# Fitting a nanobody to a lasso peptide chaperone

How does a binder cover a site that is part oily, part acidic and part exposed backbone? Nonpolar side chains favor burial, while charges and backbone amides need partners to replace the water they lose. That is the problem on this PqqD family chaperone from Actinomycetes, a protein involved in lasso peptide biosynthesis.

The target sequence: MPFTLAGHITWTRTEYGMVLLDEAKGAYWNLNPTGVTVLQVLLDSGDLDAAAAALVQEHAVDVGTARADADELLSALRSAGLVLERG

The starting nanobody: QVQLVESGGGLVQAGGSLRLSCAASGSIFRYWGMGWYRQAPGKQRELVATISTGGSTDYADSVKGRFTISRDNAKNTVYLQMNSLKPEDTAVYYCRHVHKFIERINGYWGQGTQVTVSS

Predicted starting complex, target first:
Amino acid sequence: MPFTLAGHITWTRTEYGMVLLDEAKGAYWNLNPTGVTVLQVLLDSGDLDAAAAALVQEHAVDVGTARADADELLSALRSAGLVLERG
Amino acid sequence: QVQLVESGGGLVQAGGSLRLSCAASGSIFRYWGMGWYRQAPGKQRELVATISTGGSTDYADSVKGRFTISRDNAKNTVYLQMNSLKPEDTAVYYCRHVHKFIERINGYWGQGTQVTVSS
Repeated sequence: MPFTLAGHITWTRTEYGMVLLDEAKGAYWNLNPTGVTVLQVLLDSGDLDAAAAALVQEHAVDVGTARADADELLSALRSAGLVLERG
Repeated sequence: QVQLVESGGGLVQAGGSLRLSCAASGSIFRYWGMGWYRQAPGKQRELVATISTGGSTDYADSVKGRFTISRDNAKNTVYLQMNSLKPEDTAVYYCRHVHKFIERINGYWGQGTQVTVSS
């Protein structure tokens, strides 16, 4: 698994998606249901193409757009310190 | 620390134009979309426009065709060009990092920049 949640991140499912808590910074993040789908596929497989396929399945968007959206989410998660790439 | 500083607001007559700027410090600007929000007195804050890292834009219906969001990644700055301004555009305008799938719940809002449109 090439990606993992950073060690100070905990999470809980909600009716509207998922809340991530960065315990080190005291930051609360909300992922909507679509964001949860992408995050889970990335954590399970590390495969942006798989995450894009999941988005296409849910939203009737073209695969290029879906891949860009998944890539942008992964970049946002990493830059915010929520997700780390395993060495 | 990442900071966002809004500027460019002012008093303008209806039909006029203003250009707002949002300067970001720090290195994460290029990895996030950016958005403009506004809050009129006594109203809830609302999303006005967004721009993705790839340049894709989206607008609230109330501003489509009048407002244009753009970004300059070399300057870490996002802009909001506001044309054909109306009194109902009067608000404090704020910028933030945004993403369509994730948001910071307890994030900080800056002071914003006041736009006042007189009739």

Residues are numbered sequentially along each chain, not by an antibody scheme. All structures and effects here come from computation, and none was measured. Each variant is compared with the baseline, the best design up to that point.

## CDR3 across the strands and helices

What does V98W/R104M do? In the nanobody's CDR3, Val98 has no stable target contact, while Arg104 lies against the target's Ala27 and Trp29. The variant is predicted to bind better and becomes the baseline. Met104 rests on Trp29, and Trp98 makes no lasting contact. An uncharged side chain may suit this nonpolar patch, but neither change is tested alone.

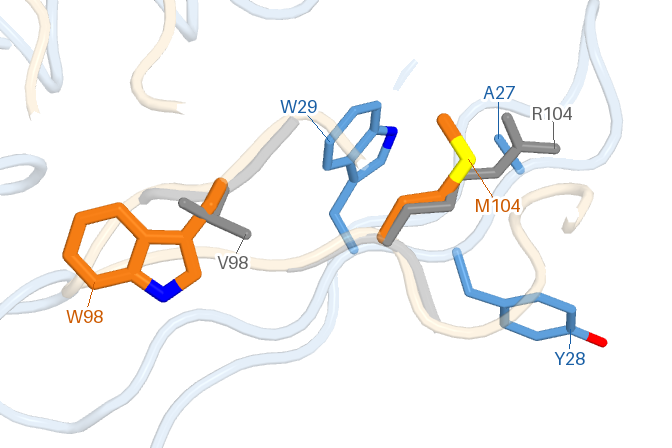
R104M and V98W near the target's Ala27, Tyr28 and Trp29, with old side chains in gray, new ones in orange and target residues in blue. Throughout, dashed lines are the polar contacts of just the one model drawn; only those that persist from model to model count as bonds in the text.

How does F101Q/I102F fare? The binder's Phe101 fits among the target's Thr34, Gly35, Val38, Leu55, Asp69 and Leu73, and Ile102 touches Trp29, Leu31 and Leu73. The modelled interaction gets much weaker. Gln101 hydrogen-bonds to Thr34 but loses Val38, Leu55 and Asp69, while Phe102 additionally reaches Ala76, Leu77 and Leu82. Those new contacts apparently cannot offset a poorly filled pocket, or the added bulk is itself a strain.

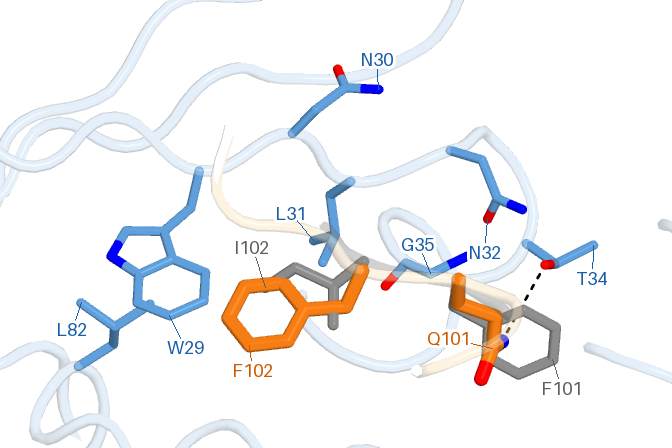
F101Q and I102F with the target's Trp29, Leu31, Asn32, Thr34 and Leu82.

What about I28F/F101G, which changes the same pocket residue along with CDR1's Ile28, a neighbor of the target's Ser79? By the model, this variant is far less likely to bind. Phe28 still touches Ser79, but Gly101 keeps only the backbone hydrogen bond to the target's Asn32. The binder's Gly33 and Thr53 also lose backbone bonds to Glu72. The emptied pocket is the likeliest cause.

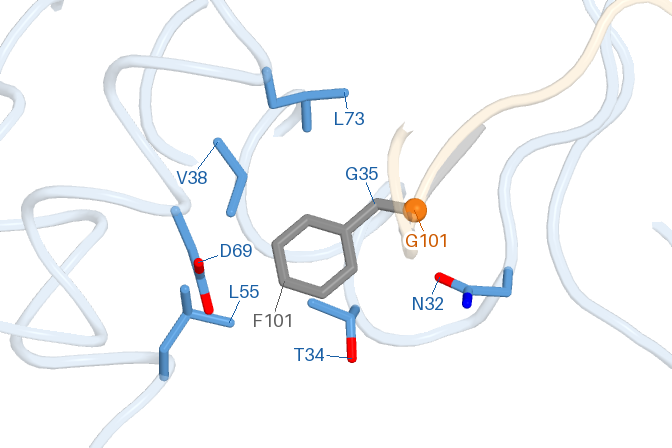
F101G among the target's Asn32, Thr34, Val38, Leu55, Asp69 and Leu73.

Can F101D/I102K put charges where the binder's Phe101 and Ile102 flank the target's Leu73? Predicted binding is much worse, and the model finds no reliable pose. Burying charges among nonpolar groups is probably costly, and Asp101 would also sit near the target's like-charged Asp69.

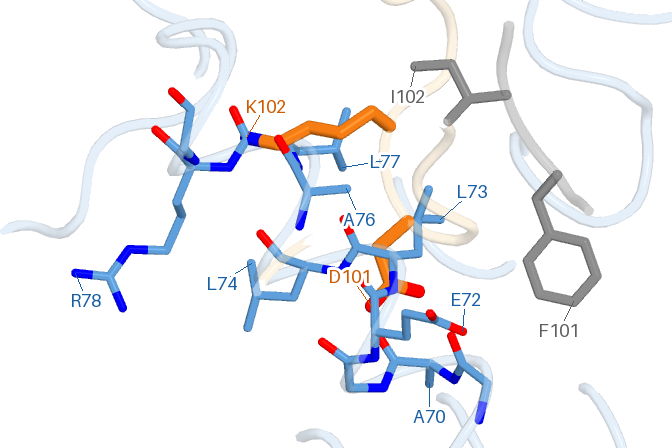
F101D and I102K laid onto the earlier design's pose, beside the target's Asp69, Glu72, Leu73 and Ala76.

## The strand edge and the surface around Trp29

What happens with S52T/N106F? CDR2's Ser52 grazes the target's Glu72, and CDR3's Asn106 lies against Tyr28 while hydrogen-bonding to the backbone of Gly26 and Tyr28. The variant is predicted to bind worse. Thr52 stays peripheral, and Phe106 keeps the packing but loses those bonds, which probably matters most. Elsewhere, the binder's Trp32 gains a bond to the backbone of Ala76, and its Gly33 loses one to Glu72.

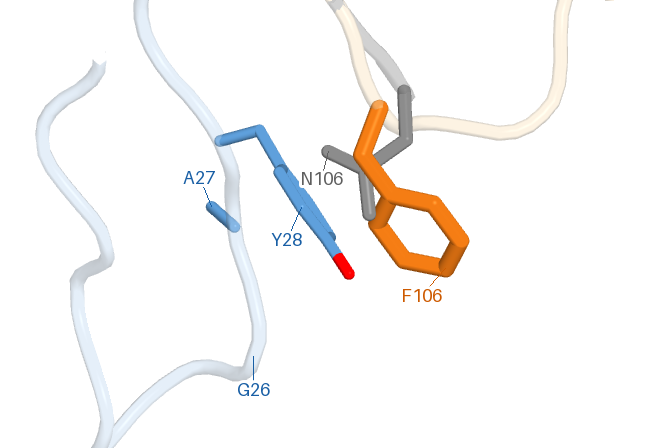
N106F beside the target's Gly26, Ala27 and Tyr28.

Is there room for I102L/M104R? The binder's Ile102 and Met104 both touch the target's Trp29, and Ile102 also meets Leu31 and Leu73. The model rates binding as far less likely and gives no dependable pose. Arg104 was compatible with a bound pose in the starting design, so suspicion falls on Leu102. Isoleucine's branching may matter here, even against its own isomer.

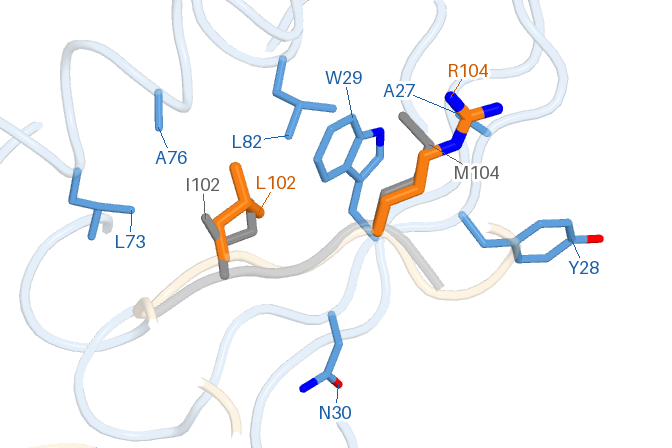
I102L and M104R with the target's Ala27, Trp29, Leu73 and Leu82.

How about W32F/M104P? CDR1's Trp32 lies against the target's Trp29 and Ala76 and hydrogen-bonds to Ser79, while Met104 also touches Trp29. The modelled interaction weakens sharply. Both replacements keep their packing, but Phe32 lacks the indole NH and loses the Ser79 bond. The binder's Gly33 and Thr53 lose contacts with Glu72 too. The missing donor could be responsible, as could proline's constraint on the loop.

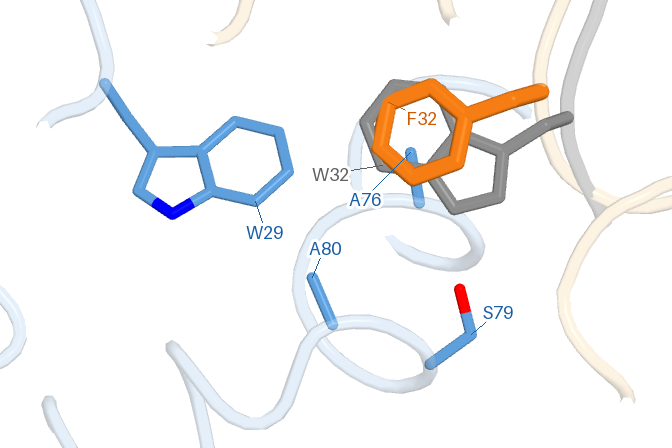
W32F near the target's Trp29, Ala76, Ser79 and Ala80.

## Along the acidic helix

What comes of T53K/I105L? CDR2's Thr53 touches and hydrogen-bonds to the target's Glu72, while CDR3's Ile105 pairs with the backbone of Tyr28 and contacts Tyr28, Trp29 and Asn30. This variant is predicted to bind better, so both changes carry forward. Lys53 keeps a backbone bond to Glu72 and adds a salt bridge to Asp71 and a hydrogen bond to Ser75. Leu105 preserves the strand pairing but leaves Trp29. A long, positive side chain on an acidic helix plausibly explains the gain, though Leu105 may contribute.

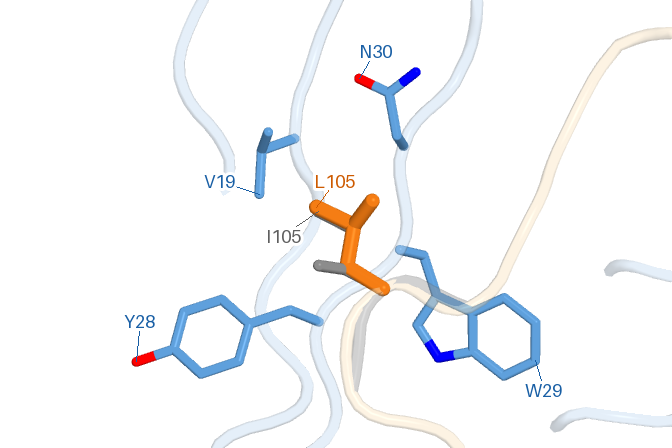
I105L against the target's Val19, Tyr28, Trp29 and Asn30.

Does the site accept S52V/I102Y? The binder's Ser52 only brushes the target's Glu72, whereas Ile102 nestles against Trp29, Leu31 and Leu73. Predicted binding falls steeply, leaving no trustworthy pose. Tyrosine would bring bulk and a hydroxyl into a nonpolar spot, which fits the other results at 102, although Val52 cannot be cleared.

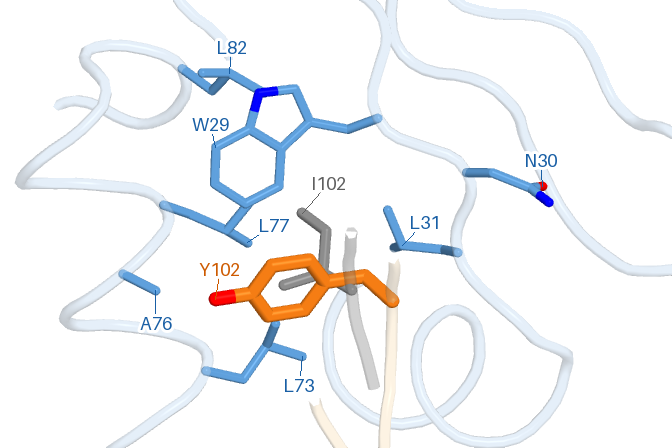
I102Y among the target's Trp29, Leu31, Leu73, Ala76 and Leu82.

What follows from G54S/H99N? The binder's Gly54 has no regular partner, while His99 touches the target's Glu72 and Leu73 and hydrogen-bonds to the backbone of Asp69 and Leu73. The modelled interaction gets stronger, making this the baseline. Ser54 just reaches Glu72, Asn99 keeps only packing against Leu73, and the binder's Leu105 regains Trp29. With hydrogen bonds lost, the contacts do not readily explain the improvement.

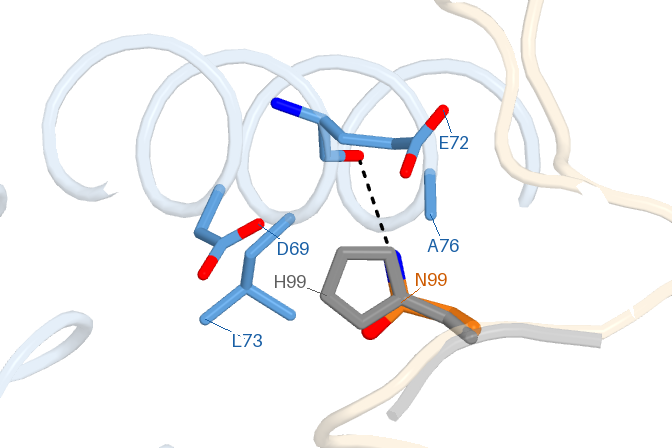
H99N beside the target's Asp69, Glu72, Leu73 and Ala76.

Where does W32V/K53N lead? The binder's Trp32 spans the target's Trp29, Ala76 and Ser79, and Lys53 engages Asp71, Glu72 and Ser75. The variant is much less likely to bind, by the model. Val32 hardly reaches Ser79, and Asn53 merely rests on Glu72. The binder's Asn99 picks up Ala76, but its Tyr31 loses Ser79 and Phe101 loses Leu55. Shortening both side chains seems to loosen the hold on the helix.

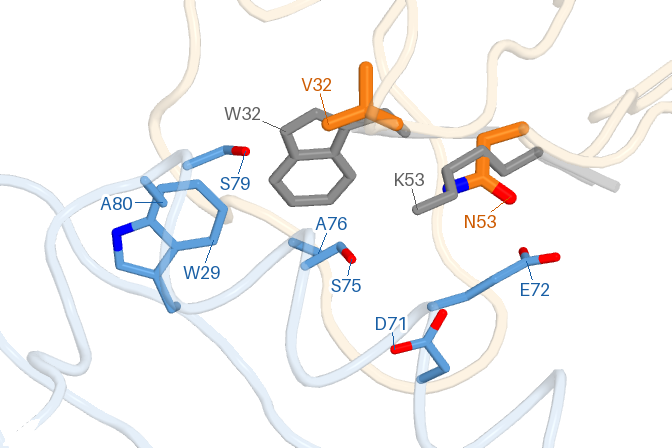
K53N and W32V with the target's Trp29, Asp71, Glu72, Ser75 and Ser79.

What of S52K/F101W, which alters the binder's light touch on Glu72 and the ring in the target's pocket by Leu55 and Leu73? Predicted binding is about the same, and the baseline stays. Lys52 forms a salt bridge with Asp69 and lies against Glu72. Trp101 retains the pocket contacts and adds Val38. The pocket appears to tolerate a larger aromatic ring, though the effects of the two changes could be cancelling.

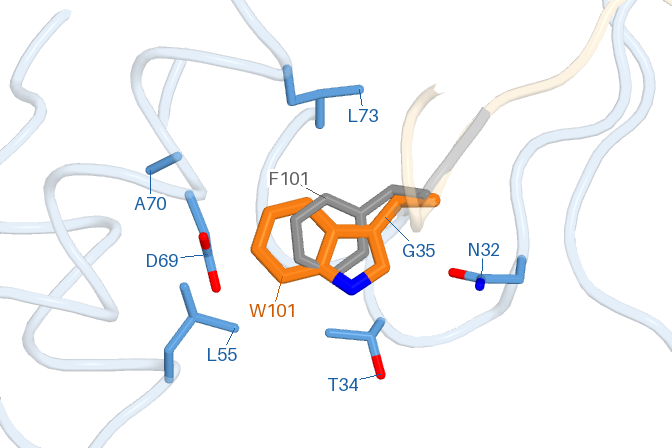
F101W among the target's Asn32, Thr34, Gly35, Leu55, Asp69 and Leu73.

## Across the CDR1, CDR2 and CDR3 contacts

How does the interface respond to G33N/L105Y? The binder's Gly33 skims the target's Glu72, and Leu105 runs along Tyr28, Trp29 and Asn30. The variant is predicted to bind far worse and has no convincing pose. Both changes add bulk, so crowding at the helix or the strand is possible, but there are no contacts to distinguish them.

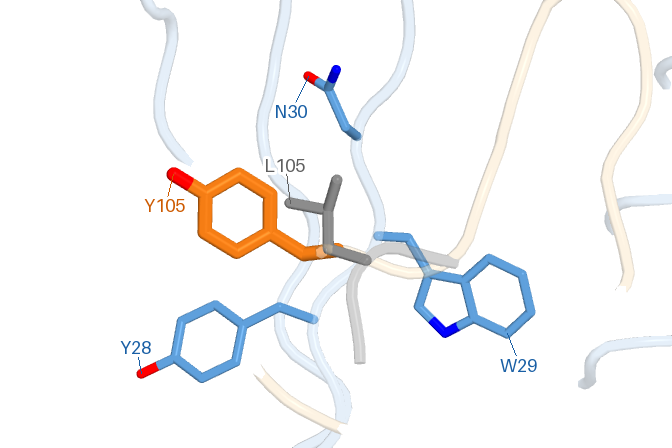
L105Y alongside the target's Tyr28, Trp29 and Asn30.

And W32V/K100N? The binder's Trp32 bridges the target's Trp29, Ala76 and Ser79, while Lys100 forms a salt bridge with Asp69 and a backbone bond to Asn32. Binding becomes much less likely in the model, which cannot place the nanobody with confidence. Valine cannot span the same surface and asparagine has no charge to offer, so either loss could contribute.

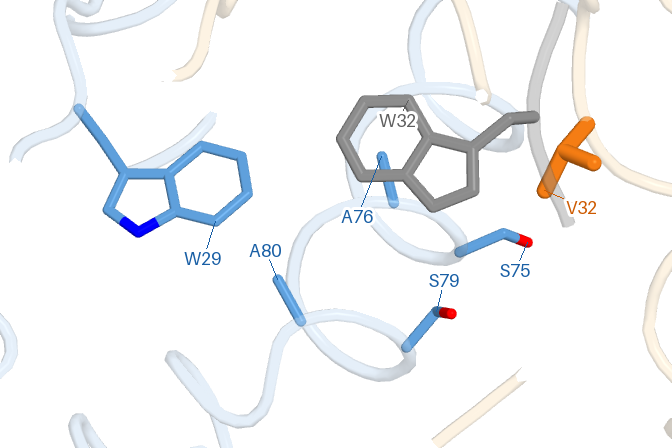
W32V near the target's Trp29, Ser75, Ala76 and Ser79.

What is the effect of S52H/N106Y? The binder's Ser52 sits at the fringe of the target's Glu72, and Asn106 touches Ala27 and Tyr28 while bonding to the backbone of Gly26 and Tyr28. The modelled interaction is far weaker. His52 gains packing and a hydrogen bond with Glu72, but Tyr106 only grazes the strand. As with phenylalanine, a ring seems a poor substitute for an amide that can bond to exposed backbone.

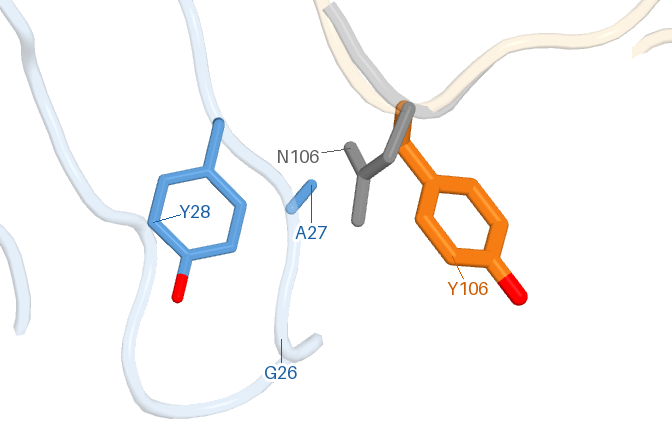
N106Y by the target's Gly26, Ala27 and Tyr28.

Can CDR1 take Y31R/W32Y? Its Tyr31 lies on the target's Ser75 and Ser79, next to Trp32 with its contacts to Trp29, Ala76 and Ser79. The prediction is for much worse binding. Arg31 scarcely meets the serines, Tyr32 keeps only packing on Ser79, and the binder's Phe101 loses Leu55. Tryptophan's broad ring and NH together probably fit here in a way that smaller residues cannot copy.

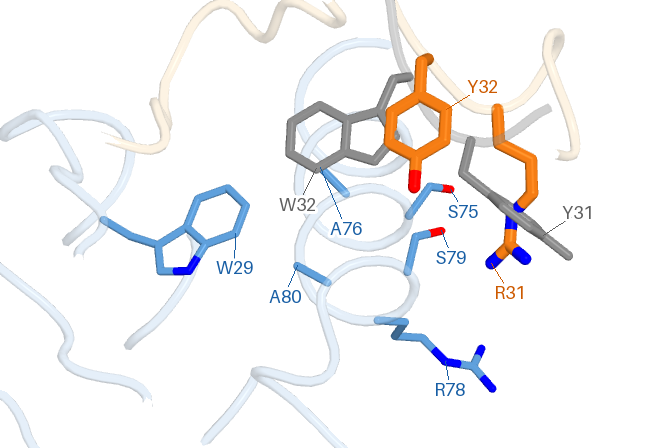
W32Y and Y31R with the target's Trp29, Ser75, Ala76 and Ser79.

What does K53T/F101A do? The binder's Lys53 reaches the target's Asp71, Glu72 and Ser75, and Phe101 fills the pocket between Thr34, Leu55 and Leu73. The variant is predicted to bind worse. Thr53 only touches Glu72, Ala101 retains just Leu73 and the backbone bond to Asn32, and the binder's Leu105 loses Trp29. The lost salt bridge and the vacant pocket probably both count.

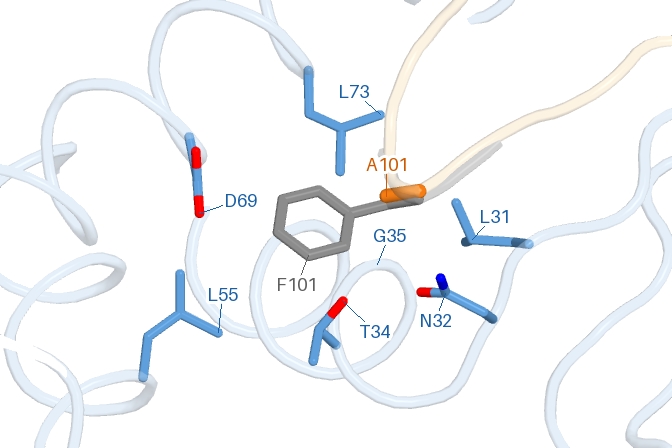
F101A among the target's Leu31, Asn32, Thr34, Leu55, Asp69 and Leu73.

## The whole interface

The best design carries T53K/G54S/V98W/H99N/R104M/I105L. It is predicted to bind far better than the starting nanobody, with a confidently modelled interface.

Its sequence: QVQLVESGGGLVQAGGSLRLSCAASGSIFRYWGMGWYRQAPGKQRELVATISKSGSTDYADSVKGRFTISRDNAKNTVYLQMNSLKPEDTAVYYCRHWNKFIEMLNGYWGQGTQVTVSS

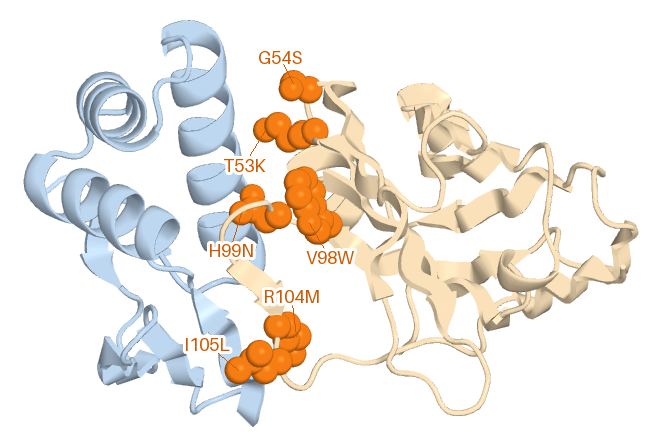
The final complex, with the target in pale blue, the binder in pale orange and side chains that differ from the start as orange spheres.

Because changes came in pairs, single-position preferences are inferences. The predictions favor a CDR3 whose backbone at 101, 103 and 105 pairs with the target's Asn32, Asn30 and Tyr28. They favor a large aromatic at binder position 101, isoleucine at 102, methionine at 104, an aliphatic side chain at 105, and asparagine at 106 to bond with the strand's backbone.

Along the target's helix, they favor tryptophan at binder position 32 with tyrosine beside it at 31, and lysines at 53 and 100 facing Asp71 and Asp69. Ser54, Trp98 and Asn99 accompany predicted gains without a clear explanation. The changes to avoid are small or polar residues at 101, rings at 106, and any of the tested replacements for Ile102 or Trp32.